# Substitutions in an antibody Fv modelled against an Actinomycetes antitoxin

The target is an antitoxin from Actinomycetes, possibly a single domain of it, and the binder is an antibody Fv.

Target sequence: MAVELGDAQRRLGELIERVNRDHTEIEIVSGSASAVLMSKAEYDALVETSYLLSSPANARRLMSALQSVRETATRRNDPSRAP

Starting Fv: VH: QVQLVQSGAEVKKPGASVKVSCKASGYPLSSHFLSWVRQAPGQGLEWMGVIVSPDLILYAQKLQGRVTMTTDTSTSTAYMELRSLRSDDTAVYYCARNPRAAMDVWGQGTTVTVSS VL: DIQMTQSPSSLSASVGDRVTITCRASEDIGSDLSWYQQKPGKAPKLLIYAASTLQTGVPSRFSGSGSGTDFTLTISSLQPEDFATYYCQQSYDLFTFGQGTKLEIK

Computed backbone of the complex, before any changes:
């Protein structure tokens, strides 16, 4: 969702509440420049995830865990596995 | 300000389960990873697992299949459940906030005693 | 799994001594190492993270050094409140603690 700077200035309190409530980000556009508004909790979580991924071994652990979830979902939807 | 407060001591029989709670205050529980660590009497620290997100938990291989870690964001509370308890699961169980892969804030500990 | 081996397992020292505790990783962990202090009946307390970065509120007599496989915690002038057990912890491949080093009064 993109919001022009002037509108964002008028609605900043509402937009802060929205990003915290909905766990979404808002793009604030000013001419050719833009910024992202997001909750601090989500920003902190992103930084923590980035830190985990900076180690090749931890990145491998994370990718293996995500692959396991994906493979479970694929098996549930695979017609060849239906009784 | 940032605090982790754990549930009280538990006495269990072998084969039972235990569920320890860890209530976070002073920060959003979802903003940082949270680890569980245990310490048997007279022994060192043993990492059990980390909650990366509600949908992504990484467990110590030794405990895979016996442990479940969950969160309730509405109450800012994390949980660790250990099943099929054995006498060597007797320990103090800690939750710890795990930012940048270091455990900077710890709960007070929960003593779990498993005895017949 | 990455094993962390601390040396010594215990030591005795006097107030004012310079104390050095070492931690060795079974493989290269870069600088992904933290140090903790634990007193009897208490939760551990973070002292140092990223091998050498002092945690806020920790006295400057504590310092950490090393990278790769060999790491050192140094207490430059031992105080009465420093008698405790010290743990290192790697964070390169999940998390593993060393077995601990007990620092006792001489």
């Amino acid at each position: 969702m993109a919001v022009e700077l002037g509108d964002a200035q008028r609605r900043l309190g509402e937009l802060i509440e929205r990003v915290n409530r909905d766990h979404t980000e808002i793009e604030i556009v000013s001419g050719s420049a833009s910024a992202v508004l997001m909750s601090k909790a989500e920003y902190d979580a992103l930084v923590e995830t980035s830190y985990l991924l900076s180690s090749p071994a931890n990145a491998r652990r994370l990718m293996s865990a995500l692959q396991s979830v994906r493979e479970t979902a694929t098996r549930r939807n695979d017609p060849s596995r239906a009784p | 300000q940032v605090q982790l407060v754990q549930s009280g001591a538990e006495v269990k029989k072998p084969g039972a389960s235990v569920k320890v709670s860890c209530k976070a205050s002073g920060y959003p529980l979802s903003s940082h990873f949270l680890s569980w660590v245990r310490q048997a009497p007279g022994q060192g620290l043993e990492w059990m697992g980390v909650i990366v997100s509600p949908d992504l938990i990484l467990y110590a291989q030794k405990l895979q299949g016996r442990v479940t870690m969950t969160t309730d964001t509405s109450t800012s509370t994390a949980y660790m459940e250990l099943r099929s308890l054995r006498s060597d699961d007797t320990a103090v169980y800690y939750c710890a906030r795990n930012p940048r892969a270091a455990m900077d804030v710890w709960g007070q500990g929960t003593t779990v005693t498993v005895s017949s | 799994d990455i094993q962390m081996t601390q040396s010594p397992s215990s030591l005795s020292a006097s107030v004012g001594d310079r104390v050095t505790i070492t931690c060795r990783a079974s493989e290269d962990i870069g600088s992904d190492l933290s140090w903790y202090q634990q007193k009897p009946g208490k939760a551990p307390k973070l002292l140092i993270y990223a091998a050498s970065t002092l945690q806020t509120g920790v006295p400057s007599r504590f310092s950490g050094s090393g990278s790769g496989t060999d790491f050192t915690l140094t207490i430059s002038s031992l105080q009465p409140e420093d008698f405790a057990t010290y743990y290192c912890q790697q964070s390169y491949d999940l998390f593993t603690f060393g077995q601990g080093t007990k620092l006792e009064i001489k």

The site is largely helical, running from target A41 to V69, with S55 in a loop. The heavy chain meets target A41 to L52 and a hydrophobic patch at L62, A65 and L66, while the light chain covers S55 to R61. Numbering is sequential along each chain, rather than by an antibody scheme. All structures and binding changes are computed predictions, not measurements.

## Heavy-chain S30G, light-chain Y92F+L94W

The binder is altered by heavy-chain S30G and light-chain Y92F+L94W, and its predicted grip loosens greatly. Heavy-chain S30 only grazes target A45, but light-chain Y92 and L94 hydrogen-bond through their backbones to target N58. Tryptophan may crowd target R61, although the variant has no reliable pose to confirm this.

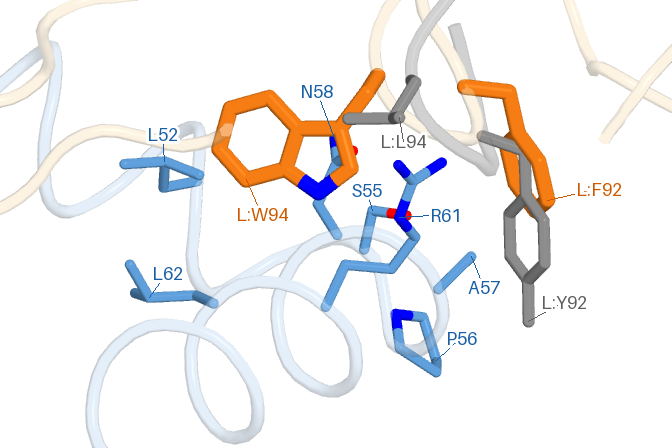
Light-chain Y92F+L94W near target S55 to R61, with old side chains gray, new ones orange and target residues blue. Each close-up shows one of several predicted models, with close polar atoms joined by dashes; the text goes by what most predictions agree on, which may be fewer bonds.

## Heavy-chain L56S, R100S, light-chain S91G

For predicted binding, heavy-chain L56S+R100S with light-chain S91G is very harmful. No dependable pose emerges. Serines are probably too small to replace heavy-chain L56 on the hydrophobic patch and R100 against target Y51. Glycine may also loosen the light-chain backbone that bonds to target N58.

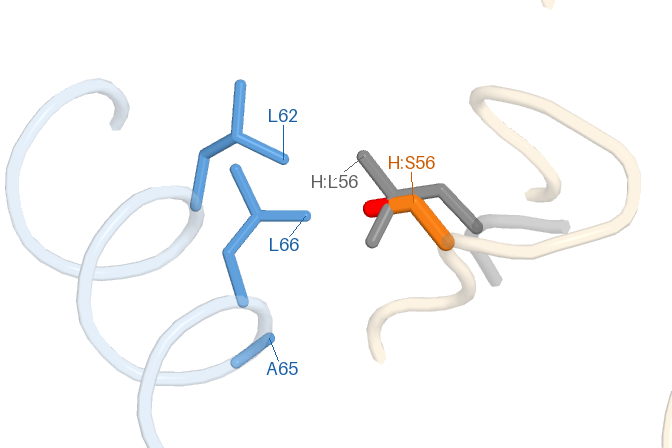
Heavy-chain L56S beside target L62, A65 and L66.

## Heavy-chain F33Y, light-chain Y92I+L94Q

Heavy-chain F33Y with light-chain Y92I+L94Q is expected to weaken binding. The variant cannot be placed with confidence. It adds a hydroxyl to the heavy-chain ring against target E48 and L52, removes the light-chain ring over target S55 to A57, and puts a polar side chain by target R61. Any of these could disturb packing.

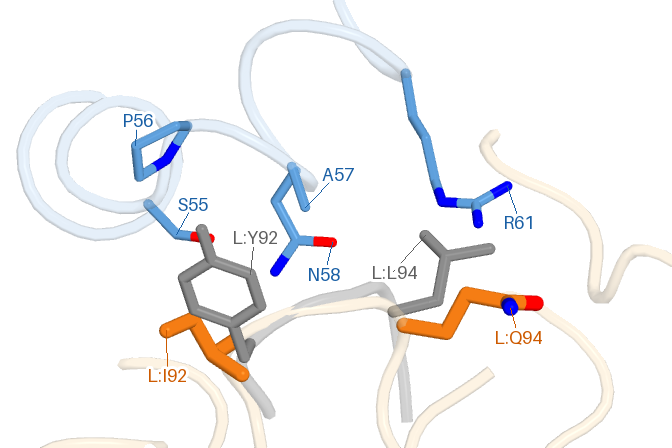
Light-chain Y92I+L94Q beside target S55 to R61.

## Heavy-chain S31N+P99T+R100F

Heavy-chain S31N+P99T+R100F probably binds more loosely than the running best in the model. Its pose is uncertain. Heavy-chain S31 fits against target A41 and A45, where asparagine may be too large. The other substitutions remove a rigid proline and a positive charge near target E48.

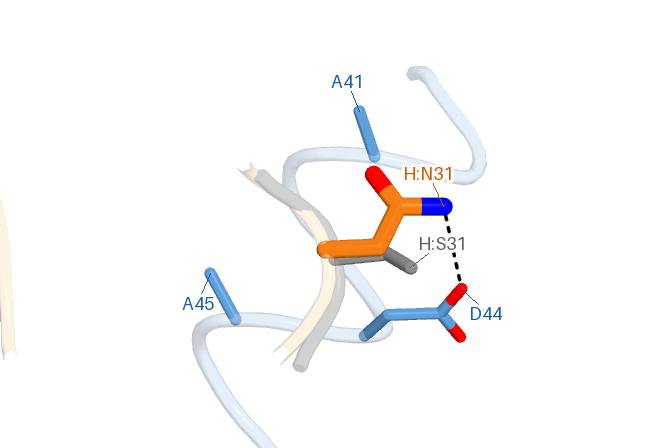
Heavy-chain S31N near target A41, D44 and A45.

## Heavy-chain S31Y+R100M, light-chain D93E

With heavy-chain S31Y+R100M and light-chain D93E, the predicted hold is much looser. No convincing pose results. Tyrosine brings bulk to the close approach at target A45, and methionine lacks arginine's charge. Glutamate keeps the charge of light-chain D93, but its extra length may misalign the salt bridge to target R61.

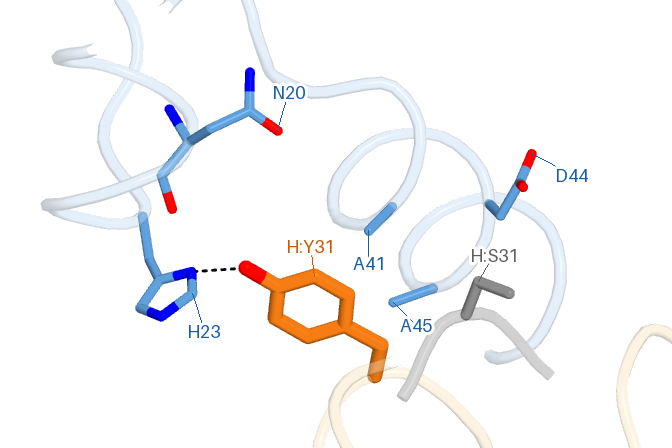
Heavy-chain S31Y near target A41, D44 and A45.

## Heavy-chain H32N+L56E+R100D

Heavy-chain H32N+L56E+R100D alters the binder, greatly loosening its predicted grip. The docking is unresolved. Heavy-chain H32 and R100 both hydrogen-bond to target E48 in the running best, so an aspartate here may be repelled. Glutamate also seems ill suited to the hydrophobic patch.

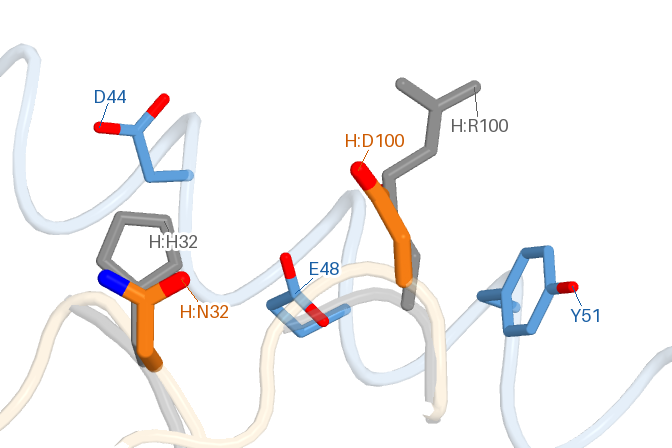
Heavy-chain R100D+H32N, laid onto the earlier design's pose, near target D44, E48 and Y51.

## Heavy-chain S31L+P99H, light-chain D93E

For modelled binding, heavy-chain S31L+P99H with light-chain D93E is strongly detrimental. The pose is again unreliable. Heavy-chain P99 only brushes target E48, so crowding near target A41 and A45, or a shifted salt bridge to target R61, is easier to rationalize.

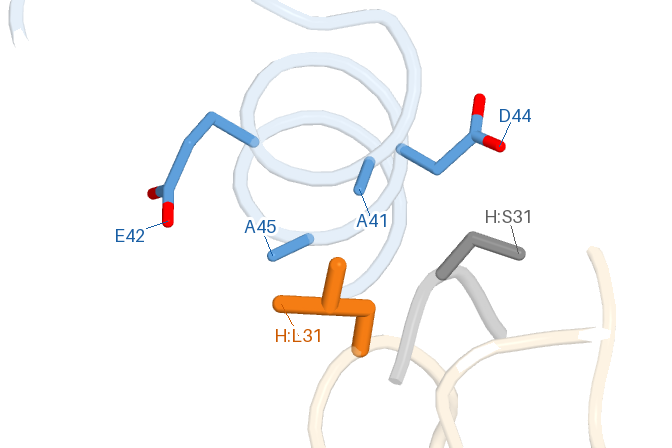
Heavy-chain S31L near target A41, E42, D44 and A45.

## Heavy-chain S30T+A101R, light-chain Y92F

Heavy-chain S30T+A101R with light-chain Y92F is expected to reduce binding. Two substitutions are conservative, whereas arginine replaces a small alanine lying against target Y51. It may not fit, but without a settled pose this remains conjecture.

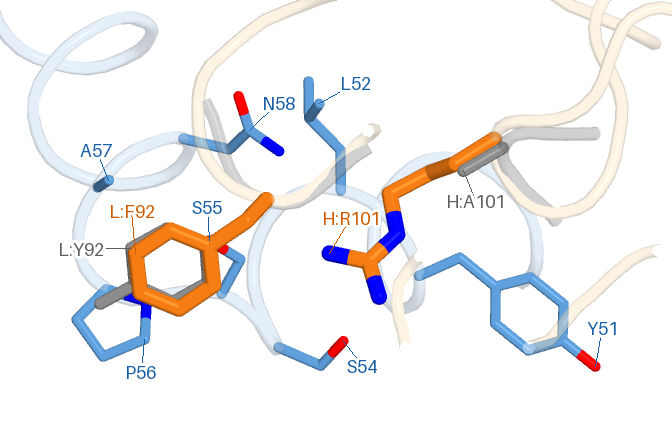
Light-chain Y92F and heavy-chain A101R near target Y51 to N58.

## Heavy-chain S53T+A101N, light-chain D32F

Heavy-chain S53T+A101N with light-chain D32F is predicted to bind more tightly than the running best. Heavy-chain N101 keeps alanine's packing on target Y51 and adds a hydrogen bond to its backbone. Light-chain F32 lies against target S54 and S55, where aspartate made only glancing contact with Y51 and S55. Heavy-chain H32 gains packing on target E48, while position 53 still makes no steady contact. The new bond and aromatic surface plausibly help, though neither is isolated. All three substitutions are carried forward.

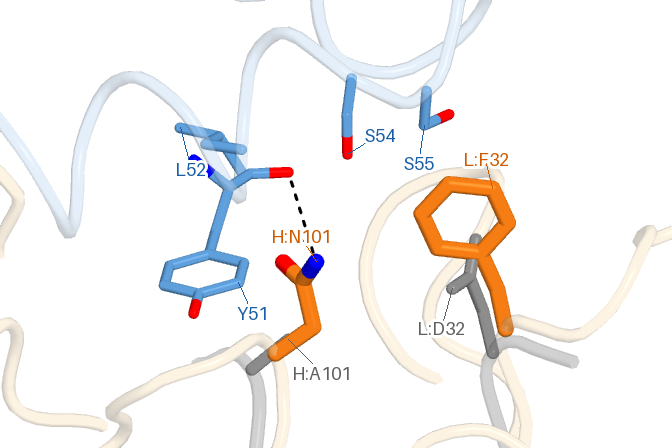
Heavy-chain A101N and light-chain D32F near target Y51, L52, S54 and S55.

## Heavy-chain P99K, light-chain G30S+S91Y

With heavy-chain P99K and light-chain G30S+S91Y, the predicted hold is much tighter. The contacts do not explain this. Heavy-chain K99 only skims target E48, light-chain S30 makes no steady contact, and light-chain Y91 keeps the backbone bond to target N58. Heavy-chain N101 even loses its packing on target Y51. Lysine may complement the acidic surface, or the loops may be better supported. This variant becomes the running best.

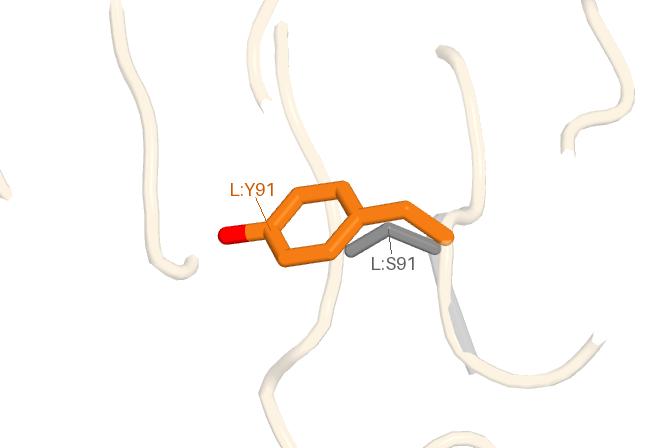
Light-chain S91Y, with no target residue close enough to be drawn.

## Heavy-chain H32N+N98Y+R100Y

The binder is altered by heavy-chain H32N+N98Y+R100Y, and its predicted grip loosens. Heavy-chain N32 trades packing on target D44 and E48 for a hydrogen bond to E48, and position 98 stays marginal. Heavy-chain Y100 packs against target V47 and Y51 and retains the backbone bond to E48, but lacks arginine's charge and hydrogen bond to Y51. The added packing apparently does not compensate.

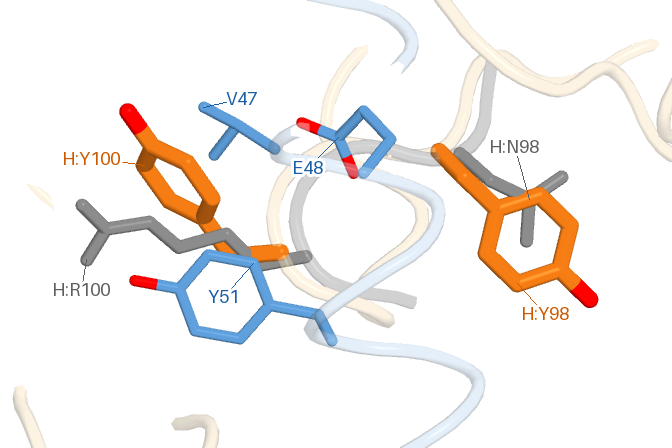
Heavy-chain R100Y+N98Y near target V47, E48 and Y51.

## Heavy-chain S30D+F33K+K99S

For predicted binding, heavy-chain S30D+F33K+K99S is very harmful. Heavy-chain K33 forms a salt bridge and a hydrogen bond with target E48, but loses phenylalanine's packing on E48, T49 and L52, which probably matters more. Positions 30 and 99 remain peripheral, though both become less positive near an acidic helix.

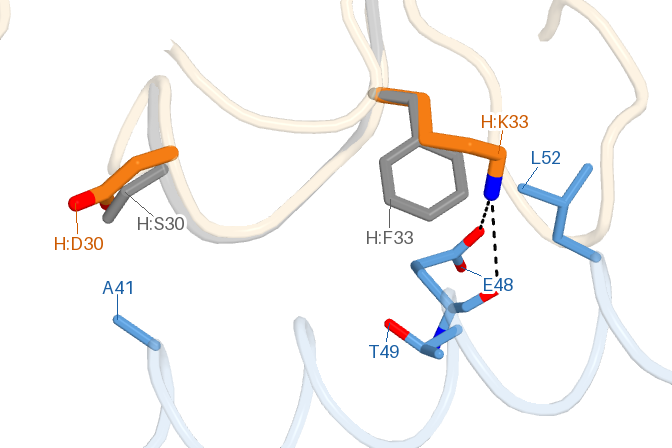
Heavy-chain F33K+S30D near target A41, E48, T49 and L52.

## Heavy-chain F33T+L56I+L58E

Heavy-chain F33T+L56I+L58E is expected to weaken binding. Heavy-chain T33 makes no steady contact, and I56 keeps target A65 and L66 but loses L62. Backbone bonds from heavy-chain S31 to target A45 and from light-chain Y92 to the backbone of target N58 also disappear. A new salt bridge from heavy-chain E58 to target R61 seems insufficient to offset these losses.

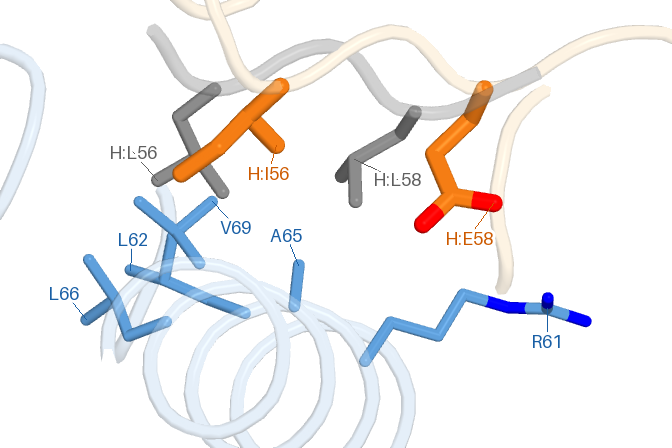
Heavy-chain L56I+L58E near target R61, L62, A65, L66 and V69.

## Heavy-chain F33Y+L58G, light-chain L94I

Heavy-chain F33Y+L58G with light-chain L94I is probably looser than the running best in the model. Heavy-chain Y33 keeps target E48 and L52 but loses T49, and G58 gives up leucine's faint contact with target R61 and A65. Light-chain I94 preserves leucine's contacts, suggesting that the cost lies in the heavy chain.

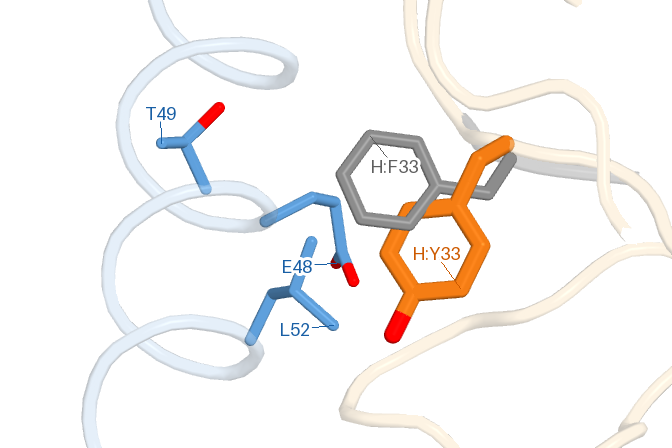
Heavy-chain F33Y beside target E48, T49 and L52.

## Heavy-chain N101Y, light-chain Y92F+L94Y

With heavy-chain N101Y and light-chain Y92F+L94Y, the predicted hold is much looser. Heavy-chain Y101 packs on target Y51 but forfeits the hydrogen bond to its backbone. Both light-chain positions keep their contacts. The lost bond may contribute, although the contacts hardly account for so large a drop.

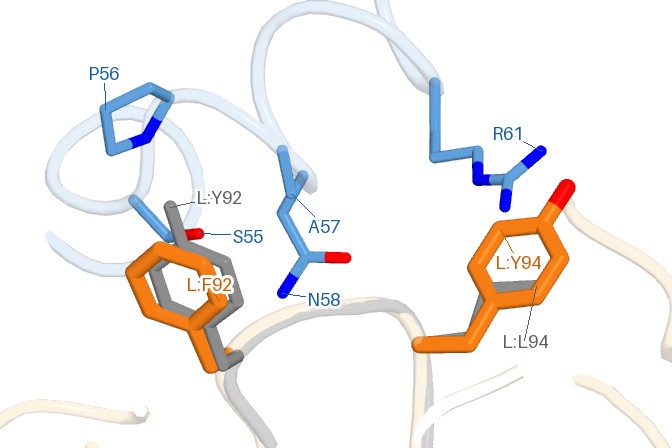
Light-chain Y92F+L94Y beside target S55 to R61.

## The best design

The best design carries heavy-chain S53T+P99K+A101N and light-chain G30S+D32F+S91Y. It has a confidently modelled interface and is predicted to bind far better than the start.

Final Fv: VH: QVQLVQSGAEVKKPGASVKVSCKASGYPLSSHFLSWVRQAPGQGLEWMGVIVTPDLILYAQKLQGRVTMTTDTSTSTAYMELRSLRSDDTAVYYCARNKRNAMDVWGQGTTVTVSS VL: DIQMTQSPSSLSASVGDRVTITCRASEDISSFLSWYQQKPGKAPKLLIYAASTLQTGVPSRFSGSGSGTDFTLTISSLQPEDFATYYCQQYYDLFTFGQGTKLEIK

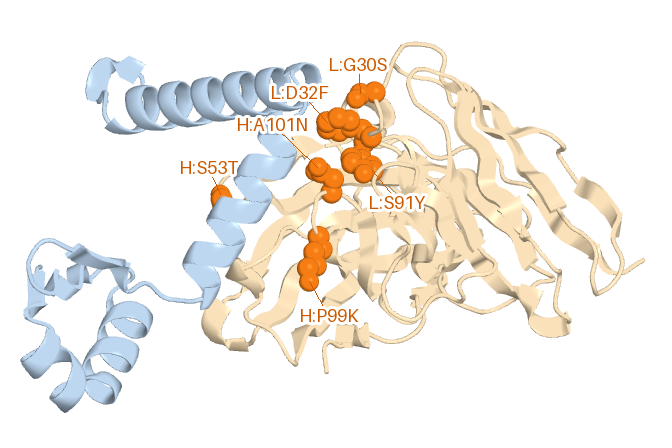
The final complex, with the target pale blue, the binder pale orange and substituted side chains as orange spheres.

## What the target wants

In the heavy chain, the predictions favor a small S31 by target A41 and A45, H32 against D44 and E48, and phenylalanine at 33 across E48, T49 and L52. They also favor leucine at 56 on the hydrophobic patch, with R100 and N101 hydrogen-bonding to target Y51. In the light chain, they favor F32 on target S54 and S55, Y92 over S55 to A57, D93 paired with R61, and L94 beside it. The backbones of light-chain 91, 92 and 94 hold target N58. Heavy-chain K99 and light-chain S30 and Y91 are favored as a group, for unclear reasons.

The predictions disfavor bulk at heavy-chain 31, large aromatics at light-chain 94, replacing heavy-chain R100, and trading hydrophobic packing for salt bridges. Because every variant combines substitutions, each single-position preference is an inference.